The binder covers a mostly helical surface of a DUF1476 domain-containing protein from Rhodospirillales, where exposed phenylalanines lie among charged and polar side chains. It is an antibody Fv, numbered sequentially along each chain. All structures and binding effects described here are computed, and nothing has been measured.

Target sequence: MSNSFNDREKAFESKFSHDQETDFKINARRNKLLGLWAAGKLGLSDDEADAYAQEVVKADFEEVGHDDVVRKVLADFTEKGIDISKHLIETELLKLTAVAREQVVSKE

Starting design: VH: QVQLLESGAELARPGASVKLSCKASGYDFTDHILQWVRQRPGQGLEWIGAIAPEYDAARYSQKFKGKATLTADTSSSTASMQLSSLASEDSAVYYCAREEDYMDYWGQGTSVTVSS VL: DIQMTQSPSSLSASLGGKVTITCKANQDTSNYLAWYQHKPGKGPRLLIYYASRLASGISSRFSGSGSGRDYSFSISNLEPEDAATYYCLQGLNNRFTFGGGTKLEIK

In silico complex, binder last:
């Protein structure tokens, strides 16, 4: 009984509170997911895809938001002649942010 | 109980590099962000950067980009900070701290002294 | 990075009194603002997070307020144990900046 009530109260607090640690984790997972998506477009597989995804994760360190990550992926697509626009990358990023949020929150 | 055990004091020459470590115990290392903060003698606290150990993902204060490099080794539950191109102004006490909504557990601090 | 201006840099106050410390950011921090107490020989202690939320186990004599760029921190009914240096910390987008600190002396 007490565990059920506490679980509901905790869920409300998590839903309505800003949690900087959770946001950090969500952004890191989102960048990994985008990197894997981009690696697929680049024709990378297995270990190469994982290595590329790690490069994307590390790219998000200089600016507010996600501009560094989008610029990196766009530059890599341009170098390989892949015709995917900045707007499409940003659209995919938004979709993957929601996926990452669900994945991080459900594990907590 | 949560503990953050930092490596021992460092004495370095100008231009050298040092690597400081922070070994975590008492919790799942991958569940929490680790922060790095310094305090120069007679000065206030300065945030250096943070690392998410699960993804080895780091963020840095603008002042410390190129100076500090943060990594994490989940197999040893150890976060590390490498300080490069040391100068006298890098002499300070360096802290690691765990974040759970806030920096709630702090290491004991590592003294770094840069002298010629 | 966001710049934080904390004032005053030091102050002196009497037991039982009230003090207020301010921090001003050069851009909106969206309430990602915390207040820490730091005493020599101890690690910093969190008092207030998310601008106004009292940390677990912290006396209600401590309070925080503000939004946007302008934040305030107050200690009421001052006690001898309140002598310390106090810092604001902004944390928007998981990038942090400490204020310069305020050294509080109790007369």
């Amino acid at each position: 009984m007490s565990n059920s009530f506490n679980d509901r109260e905790k869920a409300f607090e998590s839903k309505f509170s800003h949690d900087q640690e959770t946001d950090f984790k969500i952004n890191a997972r989102r960048n990994k997911l985008l990197g894997l998506w981009a690696a697929g477009k680049l024709g990378l597989s297995d270990d190469e895809a994982d290595a590329y995804a790690q490069e994307v994760v590390k790219a998000d360190f200089e600016e507010v938001g996600h501009d560094d990550v989008v610029r990196k992926v766009l530059a890599d697509f341009t170098e390989k002649g892949i015709d995917i626009s900045k707007h499409l990358i940003e659209t995919e990023l938004l979709k993957l942010t929601a996926v990452a949020r669900e994945q991080v929150v459900s594990k907590e | 109980q949560v503990q953050l055990l930092e490596s021992g004091a460092e004495l370095a020459r100008p231009g050298a590099s040092v690597k400081l470590s922070c070994k975590a115990s008492g919790y799942d290392f991958t569940d929490h962000i680790l922060q790095w903060v310094r305090q120069r003698p007679g000065q206030g606290l300065e945030w250096i950067g943070a690392i998410a150990p699960e993804y080895d993902a780091a963020r840095y204060s603008q002042k410390f980009k190129g100076k500090a490099t943060l990594t994490a080794d989940t197999s040893s539950s150890t976060a590390s900070m490498q300080l490069s191109s040391l100068a006298s102004e890098d002499s300070a006490v360096y802290y690691c701290a765990r974040e759970e909504d806030y920096m709630d557990y702090w290491g004991q601090g590592t003294s770094v002294t840069v002298s010629s | 990075d966001i710049q934080m201006t904390q004032s005053p840099s030091s102050l002196s106050a009497s037991l039982g009194g009230k003090v207020t410390i301010t921090c001003k950011a050069n851009q909106d921090t969206s309430n990602y603002l915390a207040w820490y107490q730091h005493k020599p020989g101890k690690g910093p202690r969190l008092l207030i997070y998310y601008a106004s939320r009292l940390a677990s186990g912290i006396s209600s004599r401590f309070s925080g307020s503000g939004s946007g760029r302008d934040y305030s921190f107050s200690i009421s009914n001052l006690e001898p144990e309140d002598a310390a240096t106090y810092y604001c910390l902004q944390g928007l987008n998981n990038r942090f900046t400490f204020g310069g600190g305020t050294k509080l002396e109790i007369k």

At the start, heavy-chain H32, I33 and E99 gather around target E21, while heavy-chain I33, A50, A52 and R59 and light-chain N94 lie against target F24. Heavy-chain Y55 reaches target A28, R29 and K32, and light-chain Y32 and Y50 meet target H18. Each round mutates the template, meaning the best design so far, and is compared with it.

Round 1 makes heavy-chain A58->G, and predicted affinity stays about the same. This CDR-H2 alanine only grazes target D60 and F61, and glycine is similarly marginal beside target F24 and F61. The methyl group appears to contribute little, and the template is unchanged.

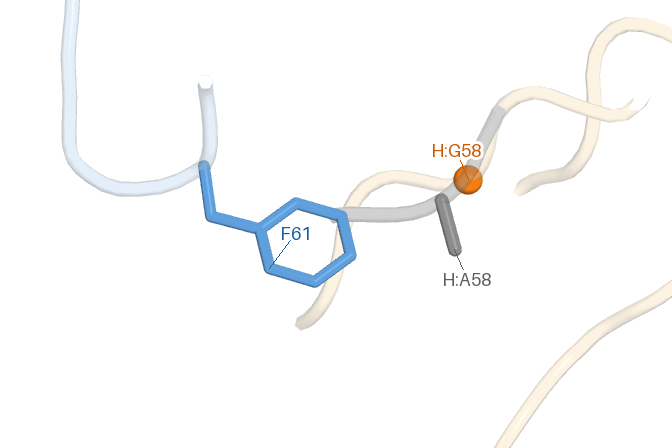
Heavy-chain A58->G near target F61, with the old side chain in gray, the new one in orange and target residues in blue. Only one of the repeated predictions is pictured each time, with dashes for its possible hydrogen bonds; the discussion ignores those that don't recur across predictions.

In round 2, heavy-chain I33->F/Y55->V is predicted to weaken binding greatly. I33, in CDR-H1, contacts target E21 and F24, while Y55, in CDR-H2, covers target A28, R29 and K32. The mutant cannot be placed reliably, so its contacts offer no explanation and neither mutation can be singled out. Both are dropped.

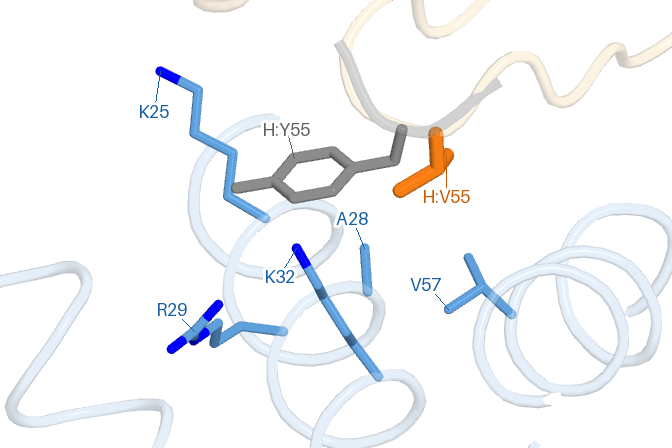
Heavy-chain Y55->V with target K25, A28, R29, K32 and V57.

With light-chain Y50->F/L92->I in round 3, computed binding hardly moves. Y50, in CDR-L2, hydrogen-bonds to target H18; phenylalanine lacks the hydroxyl and rests against target F16 instead. Position 92 brushes target Q20 either way. An aromatic contact may compensate for the lost polar one, and the template stays.

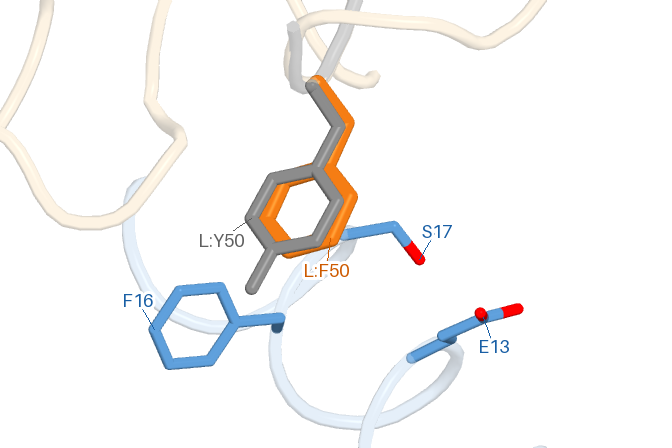
Light-chain Y50->F with target E13, F16 and S17, the old binder laid onto the new pose.

Round 4 tests heavy-chain A57->V, and the modelled interaction gets weaker. The CDR-H2 alanine sits just within reach of target F24, A28 and V57. No dependable pose emerges for valine, so crowding by its branched side chain is only a possible cause. Alanine is kept.

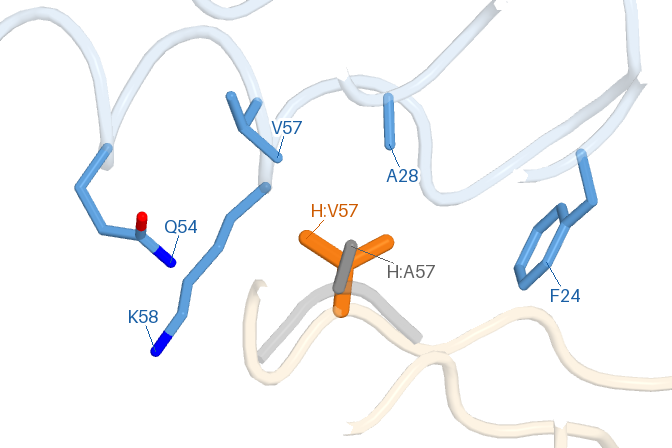
Heavy-chain A57->V with target F24, A28, Q54, V57 and K58.

Round 5 introduces light-chain N94->F, and predicted affinity is higher. The CDR-L3 asparagine hydrogen-bonds to the backbone of target Q20 and touches target F24. Phenylalanine gives up that bond and lies against target E21 and F24. Heavy-chain H32 and I33 also lose their hydrogen bonds to target E21, and heavy-chain E99 and D101 end up close to its like charge. Burying a ring beside target F24 seems to outweigh these costs, and the mutant becomes the template.

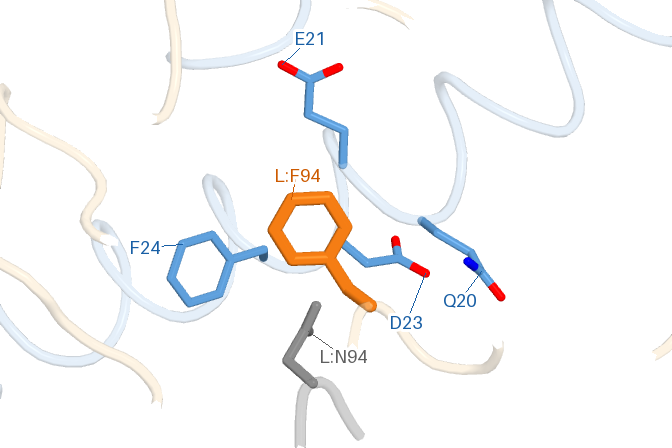
Light-chain N94->F with target Q20, E21, D23 and F24.

Heavy-chain E54->S, in round 6, leaves the modelled interaction about as strong as before. The CDR-H2 glutamate forms a salt bridge with target K107, which serine scarcely reaches. Neighboring heavy-chain Y55 leaves target A28 and picks up target K25 and V104. The bridge appears dispensable, perhaps because these contacts replace it, but serine is not adopted.

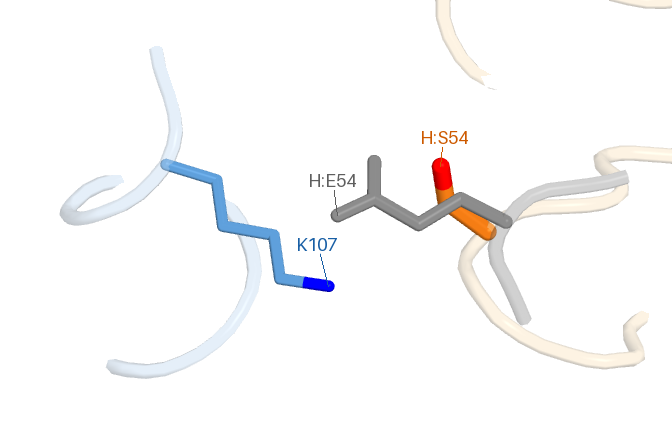
Heavy-chain E54->S with target K107, the old binder laid onto the new pose.

In round 7, heavy-chain E54->F/Y55->T sends computed binding down. F54 trades the salt bridge to target K107 for contact with target R29. T55 still meets target A28 and R29, and a backbone hydrogen bond to target Q54 passes to it from heavy-chain D56. Since round 6 tolerates losing the bridge, the cost may lie in a bulky ring among basic residues or in the polar threonine. The pair is discarded.

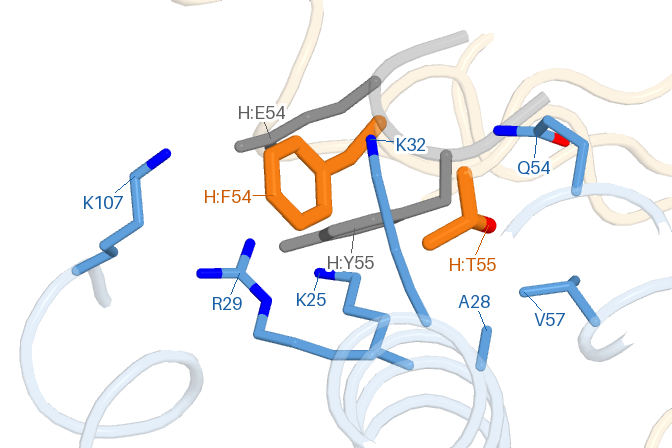
Heavy-chain E54->F/Y55->T with target K25, A28, R29, K32, Q54, V57 and K107.

Round 8 combines heavy-chain I51->G/D101->K, which is predicted to weaken binding. Lysine removes the CDR-H3 aspartate's like charge near target E21, but makes no salt bridge and only skims target S17. Glycine loses a faint contact with target F24 and may leave the base of CDR-H2 less well supported. The two effects cannot be separated, and the template stands.

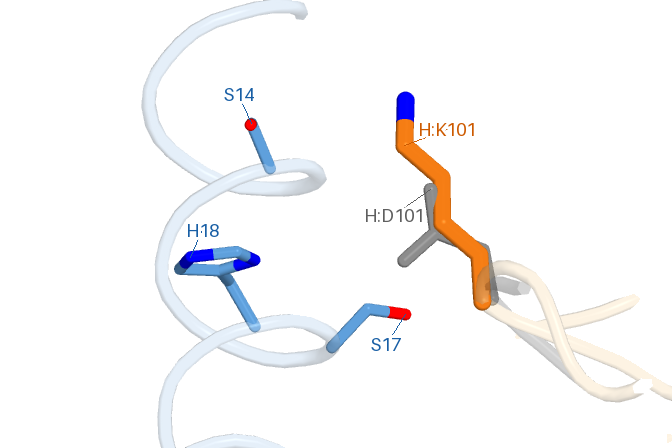
Heavy-chain D101->K with target S14, S17 and H18.

Round 9 joins heavy-chain E99->R/light-chain F94->T, and predicted affinity is lower. Arginine in CDR-H3 could in principle pair with target E21, yet it hardly reaches that residue. Threonine touches target Q20 and gives up the ring's contacts with target E21 and F24. That loss is a plausible cause given round 5, although arginine may contribute. Neither is retained.

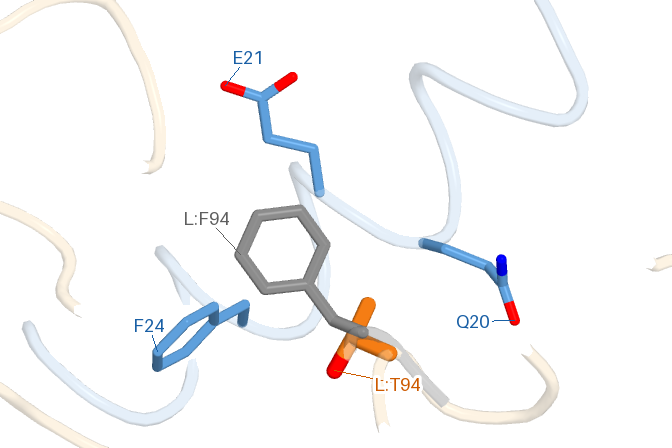
Light-chain F94->T with target Q20, E21 and F24.

For heavy-chain E99->I/light-chain S52->E in round 10, computed binding is essentially level. Isoleucine removes a negative charge near target E21 but makes no lasting contact, and heavy-chain E100 now lies near that glutamate instead. Light-chain position 52 loses its slight contact with target E13, and light-chain R53 loses its salt bridge there. Gains and losses may cancel, and the template is kept.

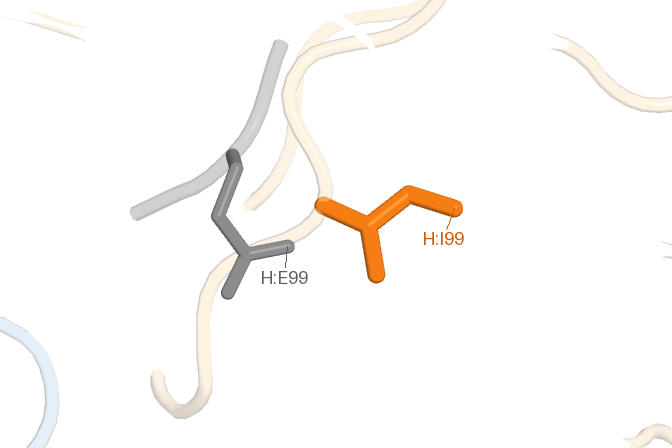
Heavy-chain E99->I, the old binder laid onto the new pose, with no target residue close enough to be drawn.

In round 11, heavy-chain A58->G/R59->F makes the modelled interaction weaker. R59, in CDR-H2, lies against target F24. Phenylalanine contacts both target F24 and F61, but the pose shifts and heavy-chain I33 loses target K25. Because A58->G alone has little effect in round 1, on the earlier template, R59->F is the likelier cause. Both are set aside.

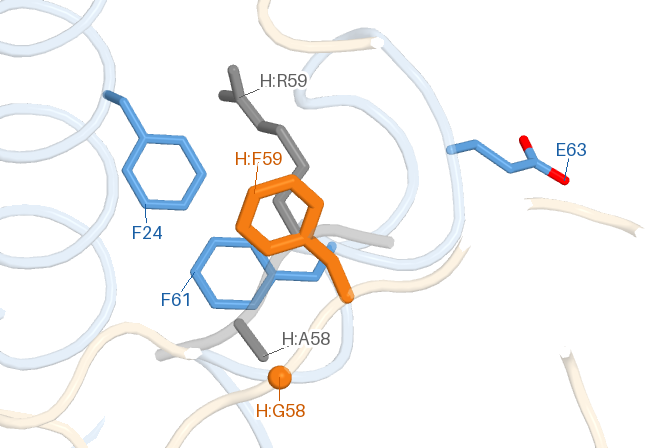
Heavy-chain A58->G/R59->F with target F24, F61 and E63.

Round 12 makes light-chain Y32->L/F94->T, and computed binding goes down. Y32, in CDR-L1, hydrogen-bonds to the backbone of target F16 and contacts target F16 and Q20, while F94 covers target E21 and F24. The mutant's placement is too uncertain to interpret. The result again fits a preference for the ring at light-chain 94 without isolating it, and the template holds.

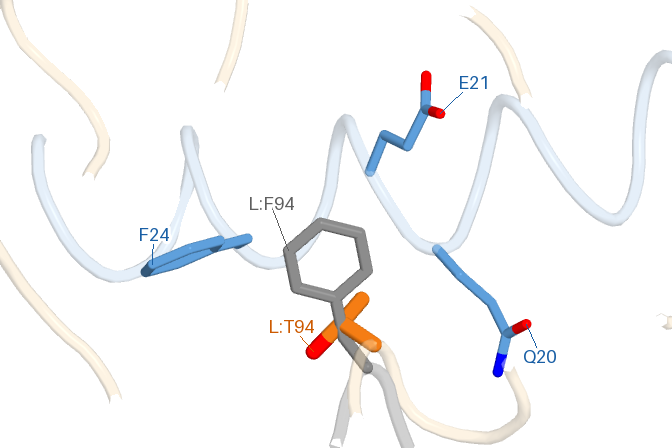
Light-chain F94->T with target Q20, E21 and F24.

Light-chain Y32->H/L92->S, in round 13, produces no clear change in predicted affinity. Histidine gives up tyrosine's contacts with target F16 but hydrogen-bonds to target Q20, and serine is as peripheral to target Q20 as leucine. One polar contact seems able to stand in for another here. The pair is not carried forward.

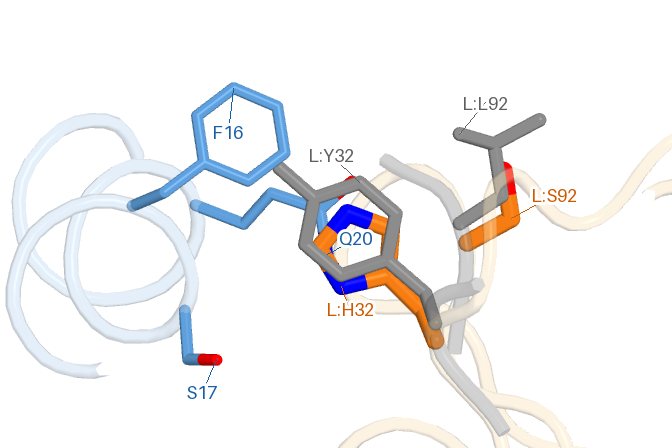
Light-chain Y32->H/L92->S with target F16, S17 and Q20.

Round 14 tests heavy-chain D31->N/light-chain Y32->Q, and the modelled interaction is about unchanged. In CDR-H1, asparagine loses the backbone hydrogen bond that D31 makes to target K25. Glutamine keeps contact with target F16, now joined by light-chain S30, but loses tyrosine's hydrogen bond. Neither bond appears essential, and the template remains.

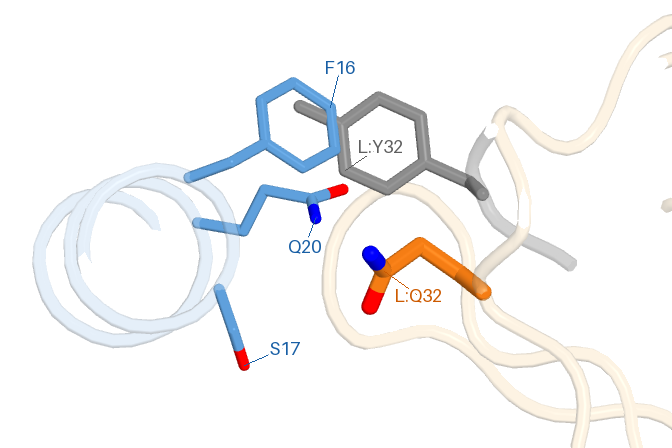
Light-chain Y32->Q with target F16, S17 and Q20.

In round 15, heavy-chain A52->L/Y55->V is predicted to strengthen binding. In CDR-H2, A52 touches target F24, whereas the longer leucine reaches target K25. Valine keeps tyrosine's contact with target A28, exchanges target R29 for K32, and makes a backbone hydrogen bond to target Q54. Heavy-chain E54 gains a salt bridge with target R29. Aliphatic groups plausibly suit the alanine and the hydrocarbon stems of the lysines, although neither mutation is tested alone. The contrast with round 2 suggests that the effect of V55 depends on the changes accompanying it. This pair enters the template.

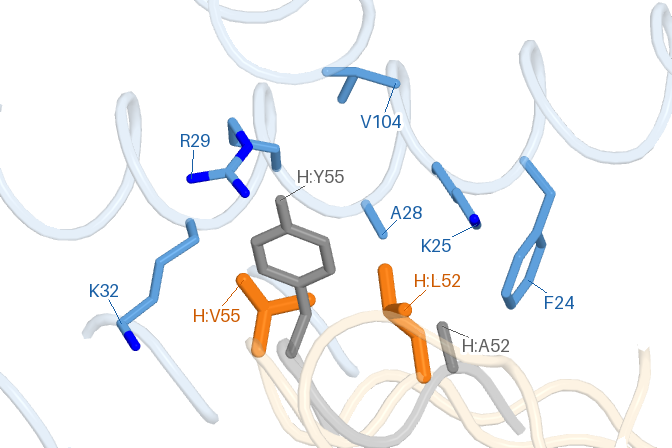
Heavy-chain A52->L/Y55->V with target F24, K25, A28, R29, K32 and V104.

With heavy-chain D101->S in round 16, computed binding stays much the same. Serine preserves the backbone hydrogen bond to target E21, removes the like charge and adds a hydrogen bond to target H18, while heavy-chain I33 loses contact with target E21. The charge at heavy-chain 101 seems to cost little on balance, and aspartate stays.

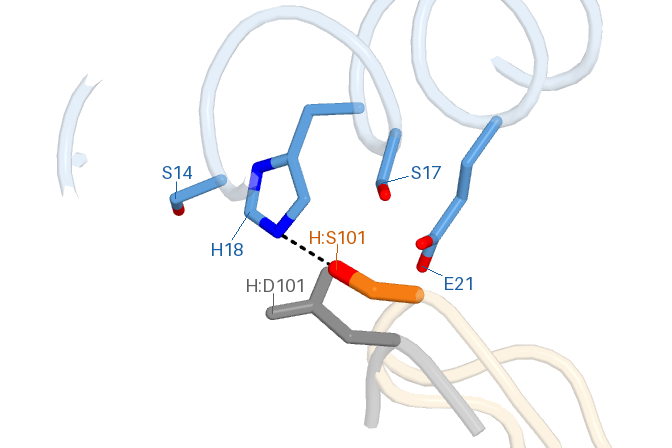
Heavy-chain D101->S with target S14, S17, H18 and E21.

Round 17 introduces heavy-chain D56->E/E99->Q, and the modelled interaction gets stronger. D56, in CDR-H2, only grazes target Q54 and V57, whereas E56 makes a backbone hydrogen bond to target Q54. Glutamine at 99 turns a like-charge contact with target E21 into a hydrogen bond. Isoleucine and arginine form no such bond in earlier rounds, so it may matter more than charge removal alone. The credit cannot be divided, and both mutations join the template.

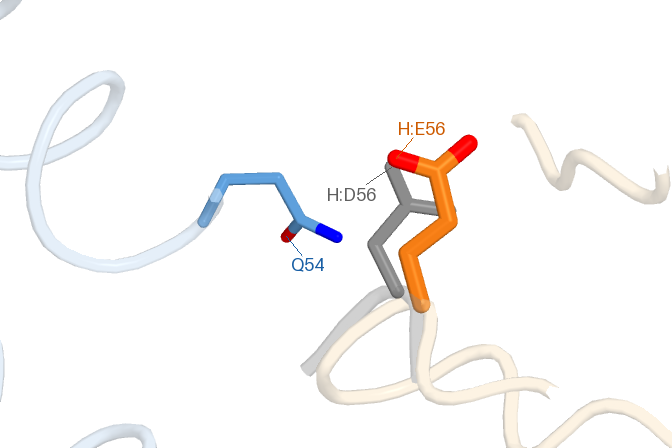
Heavy-chain D56->E with target Q54.

In round 18, heavy-chain I33->F/Y102->F lowers predicted affinity. F33 keeps isoleucine's contacts with target E21, F24 and K25 and adds target F61, while F102, in CDR-H3, loses a faint contact with target S17. Heavy-chain D31 loses its salt bridge to target K107, and heavy-chain A57 loses target A28. The larger ring at 33 may displace its neighbors, which would also fit round 2, but it is never tested alone. The pair is dropped.

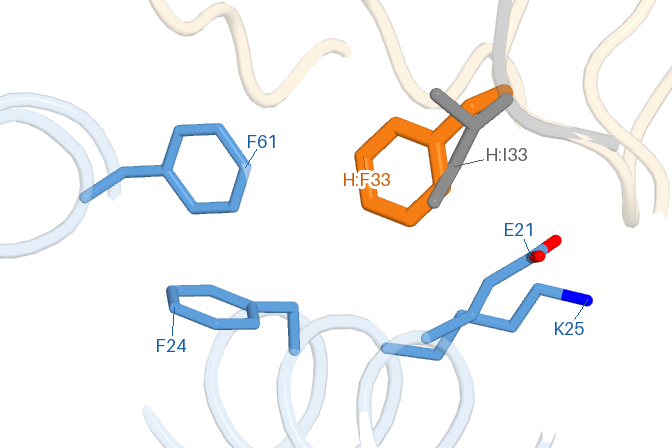
Heavy-chain I33->F with target E21, F24, K25 and F61.

The best design overall is the round 17 template, carrying heavy-chain A52->L/Y55->V/D56->E/E99->Q and light-chain N94->F. Its predicted affinity is far higher than that of the starting design, and its interface is modelled with confidence.

Final design: VH: QVQLLESGAELARPGASVKLSCKASGYDFTDHILQWVRQRPGQGLEWIGAILPEVEAARYSQKFKGKATLTADTSSSTASMQLSSLASEDSAVYYCARQEDYMDYWGQGTSVTVSS VL: DIQMTQSPSSLSASLGGKVTITCKANQDTSNYLAWYQHKPGKGPRLLIYYASRLASGISSRFSGSGSGRDYSFSISNLEPEDAATYYCLQGLNFRFTFGGGTKLEIK

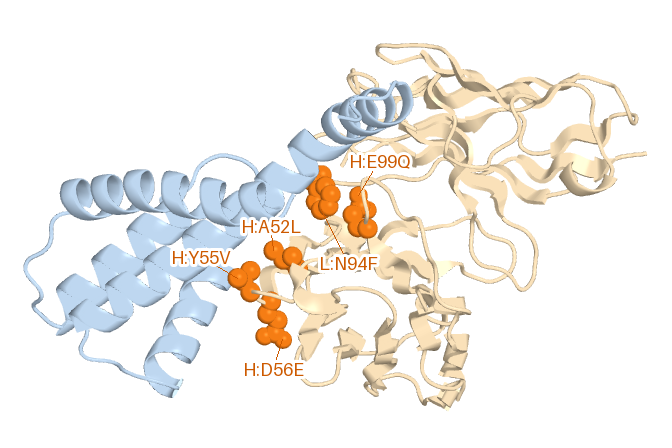
The final complex, with the target in pale blue, the binder in pale orange and side chains that differ from the start as orange spheres.

The predictions favor a binder centered on target E21, F24 and K25. Target F24 is best served by an aromatic ring at light-chain 94, with isoleucine at heavy-chain 33 and arginine at heavy-chain 59 alongside. Target E21 appears to suit a neutral hydrogen-bond donor such as glutamine at heavy-chain 99, favored together with glutamate at heavy-chain 56, whose backbone meets target Q54. Along target K25, A28 and K32, the preferred set is aliphatic: leucine at heavy-chain 52, valine at 55 and a small alanine at 57. The edges are more permissive, with heavy-chain 54 and 101 accepting serine and light-chain 32 accepting histidine or glutamine in the combinations tried.

The predictions disfavor valine at heavy-chain 57. They also disfavor designs with phenylalanine at heavy-chain 33, 54 or 59, threonine at light-chain 94, or positive charges at heavy-chain 99 or 101 that fail to pair with target E21, although each of these is seen only alongside another mutation.